Interviewer: The target is a spider venom protein from Araneoidea, possibly a single domain of it: MDKKFENKNDNNATEEKLHRLKSSIKGTLTGLETFTSEKTVSKDTSVTEIEVKLKKIEQLQFNLYKIAENYCEIETSENLEVIQLDIEDINERIEKTEVDLKLLMYSLRNTENVNFNLNDNGKHSIRLPQIPLPEFSGVIAEFFNFKN

The starting design is this minibinder: DEDEEKREKIRERFRREMRLLIKFLKKIIRRFIREVRNGEDEEEAEERFRRELRALLRIARRVFKRIIRRMFSDN

This is the structural model for those sequences.
Amino acid sequence: MDKKFENKNDNNATEEKLHRLKSSIKGTLTGLETFTSEKTVSKDTSVTEIEVKLKKIEQLQFNLYKIAENYCEIETSENLEVIQLDIEDINERIEKTEVDLKLLMYSLRNTENVNFNLNDNGKHSIRLPQIPLPEFSGVIAEFFNFKN
Amino acid sequence: DEDEEKREKIRERFRREMRLLIKFLKKIIRRFIREVRNGEDEEEAEERFRRELRALLRIARRVFKRIIRRMFSDN
């Protein structure tokens, strides 16, 4: 049986399939980005419609994670750093769109609750988090131990 | 309560992102070691390793910024 030759073609076919899936995520994401841009100025959107879009965002996040995981498991003809950065750029777009959808949803809910008791007597308290990177430093230390 | 569910979702997303970073780092390191052991052009191997590692570190920084934004904006 000729399964060995199919395995080599499977790796190339897998890379092309991942590229098409990634492109499909980009297309869906563009539609969501357009939706948030247009609905910021429109008045004909409902909280329920936005909740549907947020569920779609969760699907995109999970599907992108699976795509990235599969890229880790195959040998690619495309440079790995290019793949990593493209995936990360998509992640940033998804995150921004998620935030925009949530802000839009809060705006609609506040408009519907005319008499809501908002005692956000906001002192402007912007807190910038300090982020140590201990887990990444640990992985780097393991590499240096290998090199001696 | 419902705040606990939101925090668990944030933690799960962070775990997935960290797992990916570690998988990519392992792949980058193992490839570099293999290339050096196989006697390939050491200068090209070092250049590729630096490019791939630099990209991964940029991604790691963004991952940590995302987790902080998610936790910070949950008010």
């Amino acid at each position: 049986m000729d399964k060995k030759f199919e395995n080599k073609n499977d790796n190339n076919a897998t890379e092309e399939k991942l590229h098409r899936l990634k492109s499909s995520i980009k297309g869906t994401l563009t539609g969501l980005e357009t939706f948030t841009s247009e609905k910021t100025v429109s008045k004909d959107t409902s909280v329920t419609e936005i909740e549907v879009k947020l569920k779609k965002i969760e699907q995109l996040q999970f599907n992108l994670y699976k795509i990235a995981e599969n890229y880790c498991e195959i040998e690619t003809s495309e440079n790995l750093e290019v793949i990593q950065l493209d995936i990360e750029d998509i992640n940033e777009r998804i995150e921004k769109t998620e935030v925009d959808l949530k802000l839009l949803m809060y705006s609609l809910r506040n408009t519907e609750n005319v008499n809501f008791n908002l005692n956000d007597n906001g002192k402007h308290s912007i807190r910038l988090p300090q982020i140590p990177l201990p887990e990444f430093s640990g992985v780097i230390a393991e590499f240096f131990n290998f090199k001696n | 309560d419902e705040d606990e569910e939101k925090r668990e979702k944030i933690r799960e997303r962070f775990r997935r992102e960290m797992r990916l970073l570690i998988k990519f780092l392992k792949k980058i390191i193992r490839r570099f070691i293999r290339e050096v052991r196989n006697g390939e052009d050491e200068e090209e191997a070092e250049e590729r390793f630096r490019r791939e590692l630099r990209a991964l570190l940029r991604i790691a920084r963004r991952v940590f910024k995302r987790i902080i934004r998610r936790m910070f904006s949950d008010n």

Designer: All the structures and binding changes here are computed predictions, not measurements.

Interviewer: The first round is Phe64→Leu, in the binder's second helix, where the phenylalanine has no steady contact with the target. Does the variant hold on more tightly?

Designer: Seemingly not; its predicted grip stays similar. Leucine makes no steady contact either, so this exchange of hydrophobic side chains probably matters little to the interface. The starting design stays.

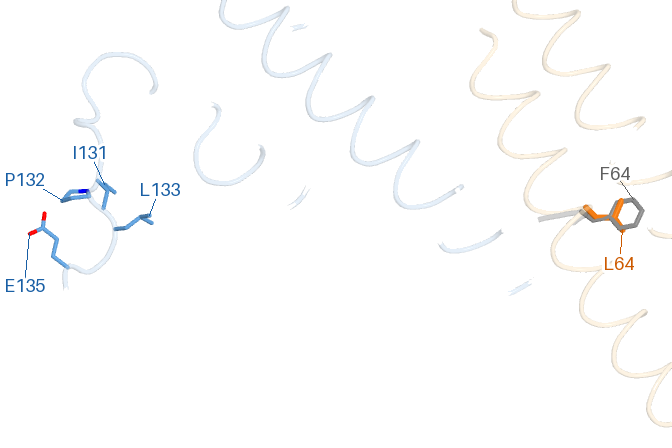
Phe64→Leu near the target's Ile131, Pro132, Leu133 and Glu135, with the old side chain gray, the new one orange and target residues blue. Here and below, any dashes link polar atoms that lie close in one sampled model; the discussion ignores those that don't recur across predictions.

Interviewer: Leu20, in the binder's first helix, rests against the target's Tyr65, Ala68 and Glu69. Is binding better after Leu20→Met, or not?

Designer: It's predicted to be worse. Methionine keeps Tyr65 and Ala68 but loses Glu69, and the binder shifts. Compact, branched leucine may fill this patch better than a longer, flexible chain, and it stays.

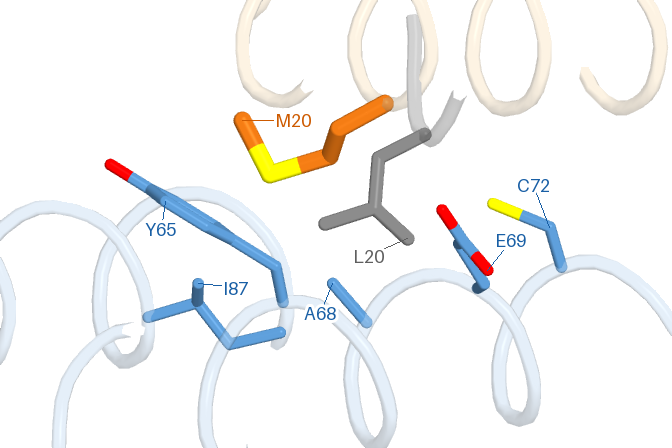
Leu20→Met with the target's Tyr65, Ala68, Glu69, Cys72 and Ile87.

Interviewer: In the binder's second helix, Ile59 nestles against the target's Gln84, Leu85 and Glu88. Ile59→Thr: good idea or bad idea?

Designer: Bad idea, by the prediction; binding drops. The pose shifts and threonine reaches only Glu88. It is branched like isoleucine but smaller and polar, so it probably covers the target's Leu85 poorly. Isoleucine is kept.

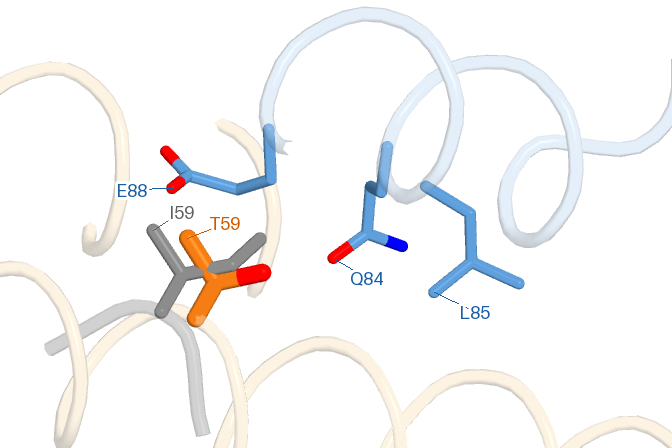
Ile59→Thr with the target's Gln84, Leu85 and Glu88.

Interviewer: The binder's Phe24 lies against the target's Cys72, Leu80 and Gln84. Tell me whether Phe24→Gln improves affinity.

Designer: No, predicted affinity drops sharply. The variant has no reliable placement on the target, so I can't describe new contacts. A polar amide is probably a poor substitute for a broad hydrophobic ring over Cys72 and Leu80. Phenylalanine stays.

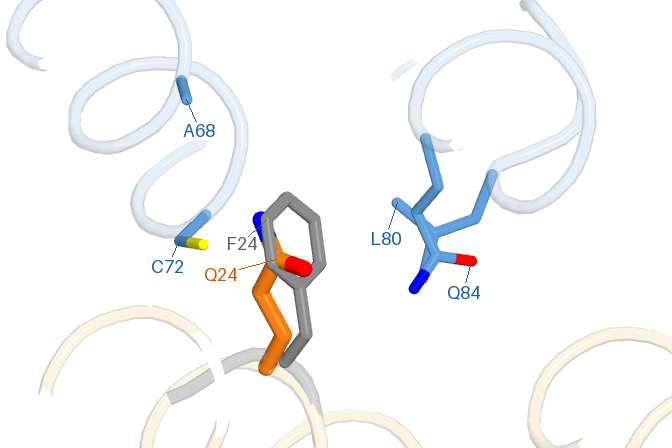
Phe24→Gln, laid onto the earlier design's pose, with the target's Ala68, Cys72, Leu80 and Gln84.

Interviewer: The binder's Lys23 forms a salt bridge with the target's Glu69 and touches Cys72. Categorise Lys23→Ile: affinity-enhancing, reducing or neutral.

Designer: Affinity-reducing, as modelled. The binder adopts a different pose, with isoleucine against the target's Ala68 and Glu69. It can touch the glutamate but cannot pair with its charge, which likely explains the loss. Lysine remains.

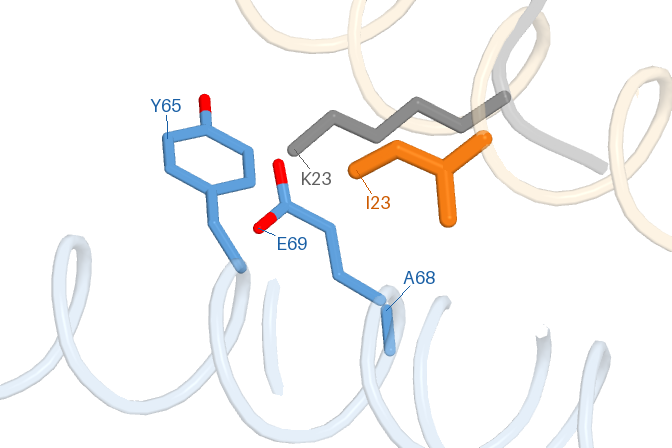
Lys23→Ile, with the old binder laid onto the new pose, beside the target's Tyr65, Ala68 and Glu69.

Interviewer: The binder's Arg13 hydrogen-bonds to the target's Gln61 and pairs with Glu98. Does the Arg13→Glu variant hold on more tightly?

Designer: Seemingly not; its predicted grip loosens greatly. The glutamate finds no steady partner, and as the binder shifts, its Arg70 also loses a salt bridge with the target's Glu95. Reversing the charge probably turns attraction to Glu98 into repulsion. Arginine stays.

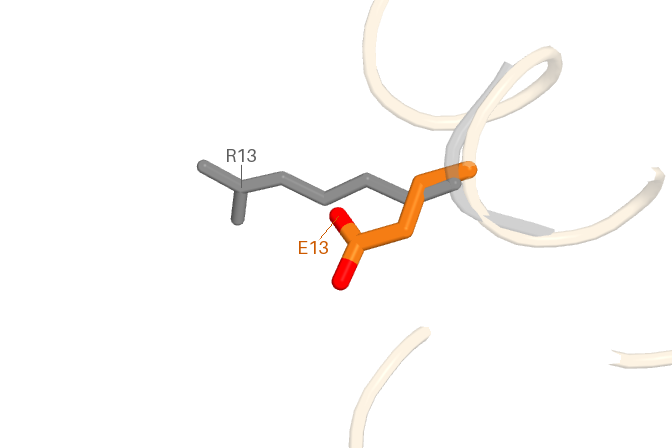
Arg13→Glu, with the old binder laid onto the new pose and no target residue close enough to draw.

Interviewer: Back to the binder's Ile59, on the target's Gln84, Leu85 and Glu88. Is binding better after Ile59→Leu, or not?

Designer: It's predicted to be far worse, with no trustworthy pose to inspect. Leucine is just as large and similarly hydrophobic, but branches further from the backbone. Together with threonine, that suggests the site needs both isoleucine's shape and its nonpolar bulk, so it stays.

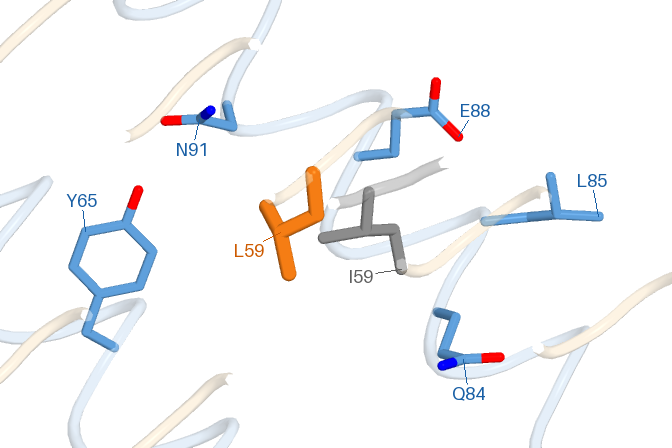
Ile59→Leu with the target's Tyr65, Gln84, Leu85, Glu88 and Asn91.

Interviewer: The binder's Lys27 lies along the target's Cys72 and Leu80 and hydrogen-bonds to the backbone of Ile74, in a loop. Lys27→Ile: good idea or bad idea?

Designer: Bad idea; computed binding drops steeply, so lysine stays. Isoleucine still touches Cys72 and Leu80, but the hydrogen bond goes and the pose shifts. Its branched bulk may sit awkwardly there, though the contacts alone don't establish the cause.

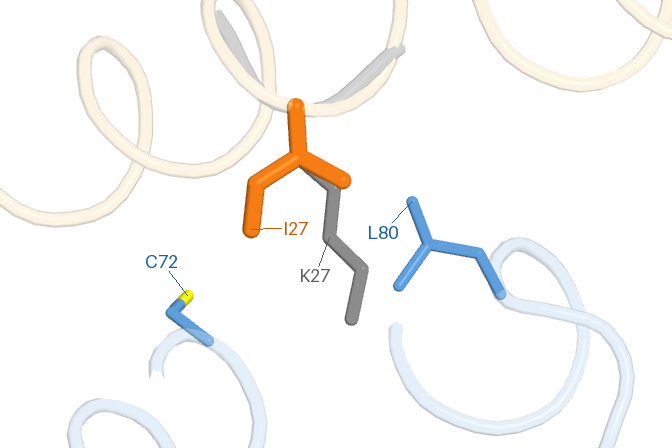
Lys27→Ile, with the old binder laid onto the new pose, beside the target's Cys72 and Leu80.

Interviewer: Lys6, early in the binder's first helix, has no steady target contact. Tell me whether Lys6→Asp improves affinity.

Designer: Yes, predicted affinity improves. Aspartate forms a salt bridge with the target's Lys102, which a lysine would tend to repel. The binder also shifts, pairing its Glu2 with the target's Arg109. Matching this basic patch probably helps, and the variant becomes the best design so far.

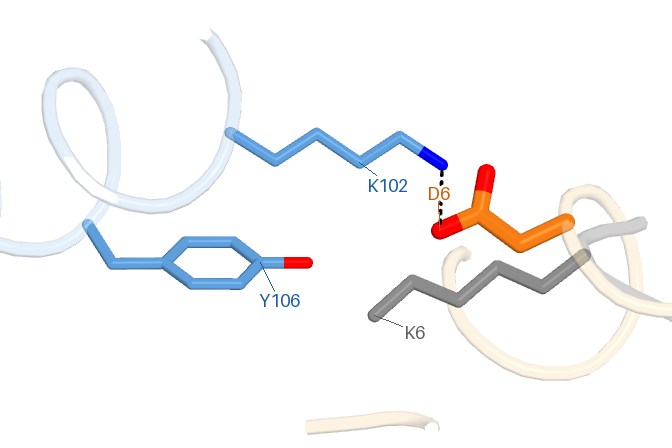
Lys6→Asp, with the old binder laid onto the new pose, beside the target's Lys102 and Tyr106.

Interviewer: With Asp6 in place, the binder's Ile59 touches the target's Gln84 and Leu85. Categorise Ile59→Leu in this setting: enhancing, reducing or neutral.

Designer: Strongly affinity-reducing in the prediction. Leucine trades those contacts for Glu88, and the shifted binder loses its salt bridges to the target's Lys102 and Arg109. A misfit here seems to disturb distant parts of the interface. Isoleucine stays.

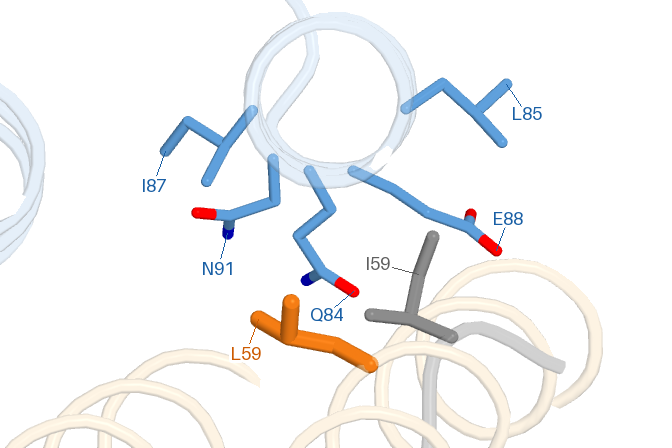
Ile59→Leu with the target's Gln84, Leu85, Ile87, Glu88 and Asn91.

Interviewer: Asp3, near the binder's N-terminus, has no steady target contact. Does the Asp3→Ile variant hold on more tightly?

Designer: Seemingly not; its modelled grip stays similar, despite a shift in pose. Isoleucine finds no steady partner either, so the added hydrophobic surface presumably has nothing to bury against. The replacement isn't carried forward.

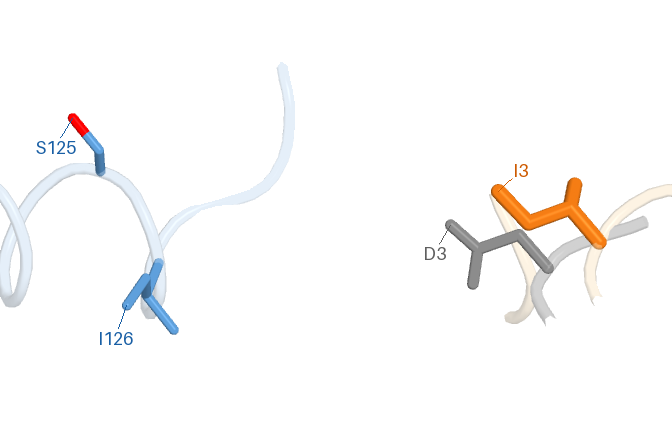
Asp3→Ile near the target's Ser125 and Ile126.

Interviewer: Arg62, in the binder's second helix, leans on the target's Glu88 and forms salt bridges with Asp89 and Glu92. Is binding better after Arg62→Met, or not?

Designer: It's predicted to be much worse. Methionine touches Glu88 and Glu92 but cannot form salt bridges, and the shifted binder's Asp6 loses the target's Lys102. This acidic cluster appears to need a positive charge as well as a long chain. Arginine is kept.

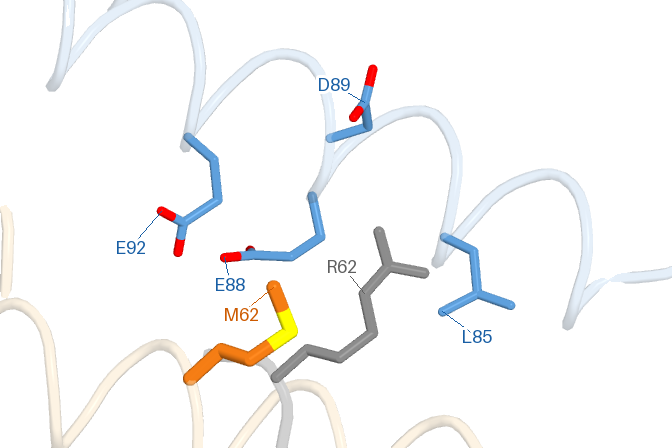
Arg62→Met with the target's Leu85, Glu88, Asp89 and Glu92.

Interviewer: The binder's Lys27 now hydrogen-bonds to the target's backbone at Cys72 and Ile74, while resting on Cys72 and Leu80. Lys27→Pro: good idea or bad idea?

Designer: Neither, really. Predicted binding holds steady, although proline usually strains a helix. It keeps the packing and loses the hydrogen bonds, so their loss alone probably doesn't explain the isoleucine result. The shifted binder gains a salt bridge from Lys26 to the target's Glu73, which may compensate, but loses those to Glu75 and Arg109. Lysine stays.

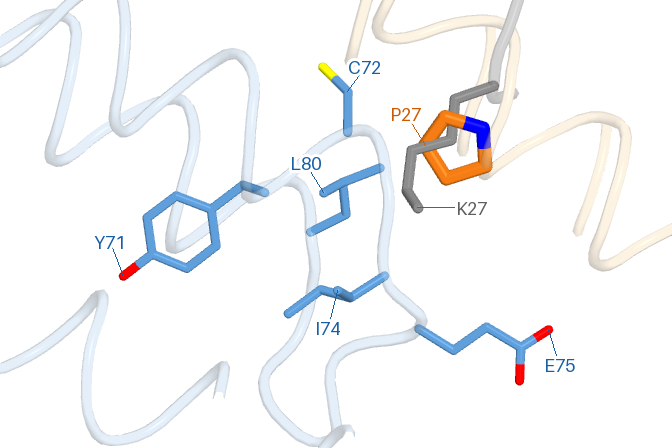
Lys27→Pro with the target's Tyr71, Cys72, Ile74, Glu75 and Leu80.

Interviewer: The binder's Arg70 pairs with the target's Glu95 and Glu98, touches Val99 and sits near the like-charged Lys102. Tell me whether Arg70→His improves affinity.

Designer: No, predicted affinity drops. Histidine makes no steady contact, and the shifted binder loses its salt bridges to the target's Lys102 and Arg109 too. Shorter and mostly uncharged, histidine probably cannot engage those glutamates. Arginine remains.

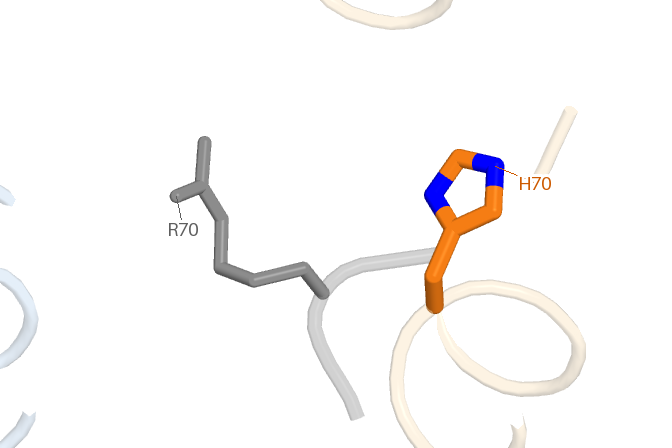
Arg70→His, with the old binder laid onto the new pose and no target residue close enough to draw.

Interviewer: Phe72, near the binder's C-terminus, touches the target's Leu128. Categorise Phe72→Tyr: enhancing, reducing or neutral.

Designer: Affinity-neutral, as computed. Tyrosine, with its added hydroxyl, has no steady target contact, which suggests that touching Leu128 contributes little. The best design so far is unchanged.

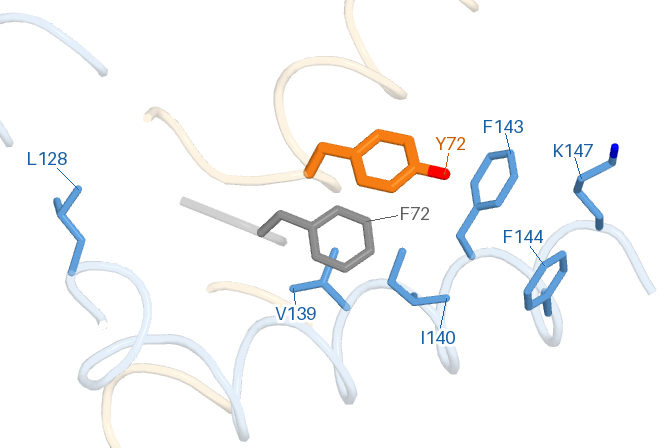
Phe72→Tyr with the target's Leu128, Val139, Ile140, Phe143, Phe144 and Lys147.

Interviewer: The binder's Glu2 has a salt bridge with the target's Arg109. Does the Glu2→Ser variant hold on more tightly?

Designer: Seemingly not; its predicted grip stays similar. The pose shifts and serine makes no steady contact. A salt bridge at the tip of a helix, probably mobile and exposed to water, may be worth little. Glutamate stays.

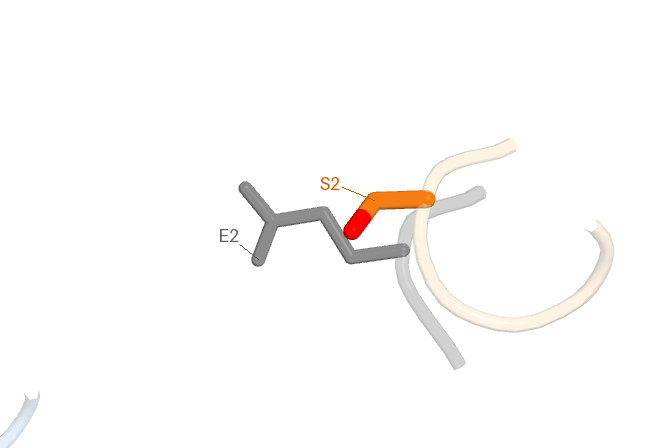
Glu2→Ser, with the old binder laid onto the new pose and no target residue close enough to draw.

Interviewer: Arg16, in the binder's first helix, rests on the target's Tyr65. Is binding better after Arg16→Glu, or not?

Designer: Better, yes, in the prediction, and it is carried forward. Glutamate still rests on Tyr65, though near the like-charged Glu69. As the binder shifts, its Glu17 packs against Tyr65 and hydrogen-bonds to it, and its Lys23 gains a salt bridge with the target's Glu73. The benefit probably comes from this repositioning, since the new charge alone doesn't explain it.

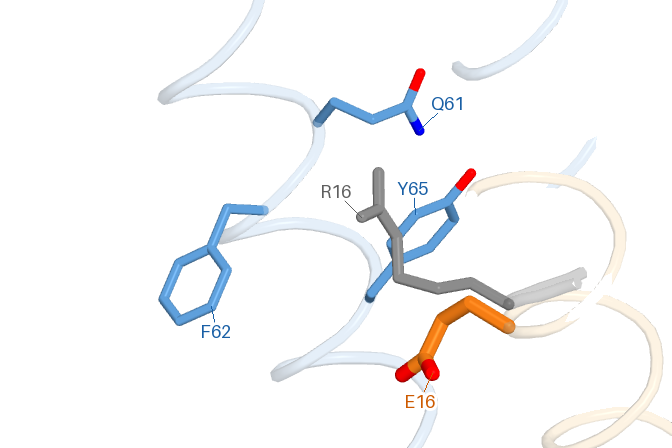
Arg16→Glu with the target's Gln61, Phe62 and Tyr65.

Interviewer: Which design is best overall?

Designer: The one carrying Lys6→Asp/Arg16→Glu. It is predicted to bind far better than the start, with a confidently modelled interface: DEDEEDREKIRERFREEMRLLIKFLKKIIRRFIREVRNGEDEEEAEERFRRELRALLRIARRVFKRIIRRMFSDN

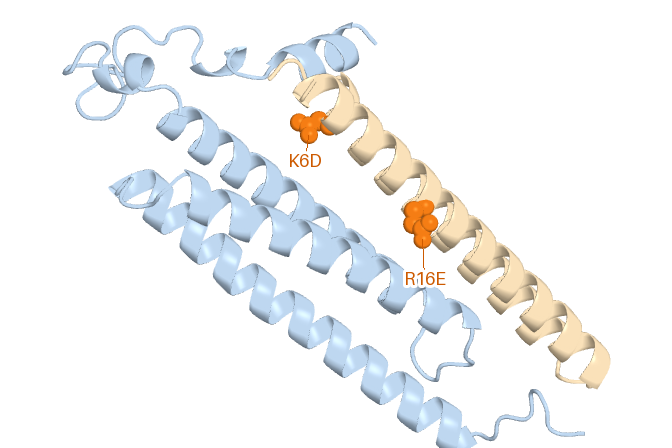
The whole final complex, with the target pale blue, the binder pale orange and the side chains that differ from the start as orange spheres.

Interviewer: What does this target want from a binder?

Designer: The predictions favor a closely fitted hydrophobic center: the binder's Leu20 on the target's Tyr65 and Ala68, Phe24 on Cys72 and Leu80, and Ile59 on Gln84 and Leu85. Around it, they favor long, positive side chains facing the target's acids: the binder's Arg13 and Arg70 toward Glu98, Lys23 toward Glu69 and Glu73, and Arg62 toward Asp89 and Glu92.

Charge is best chosen locally, since the binder's Asp6 suits the target's Lys102 and its Glu16 is favored beside Tyr65. The replacements at binder positions 2, 3, 64 and 72 make little predicted difference. The predictions argue against polar residues or even similar hydrophobic substitutes in the center, isoleucine at position 27, and removing or reversing the positive charges at 13, 23, 62 and 70.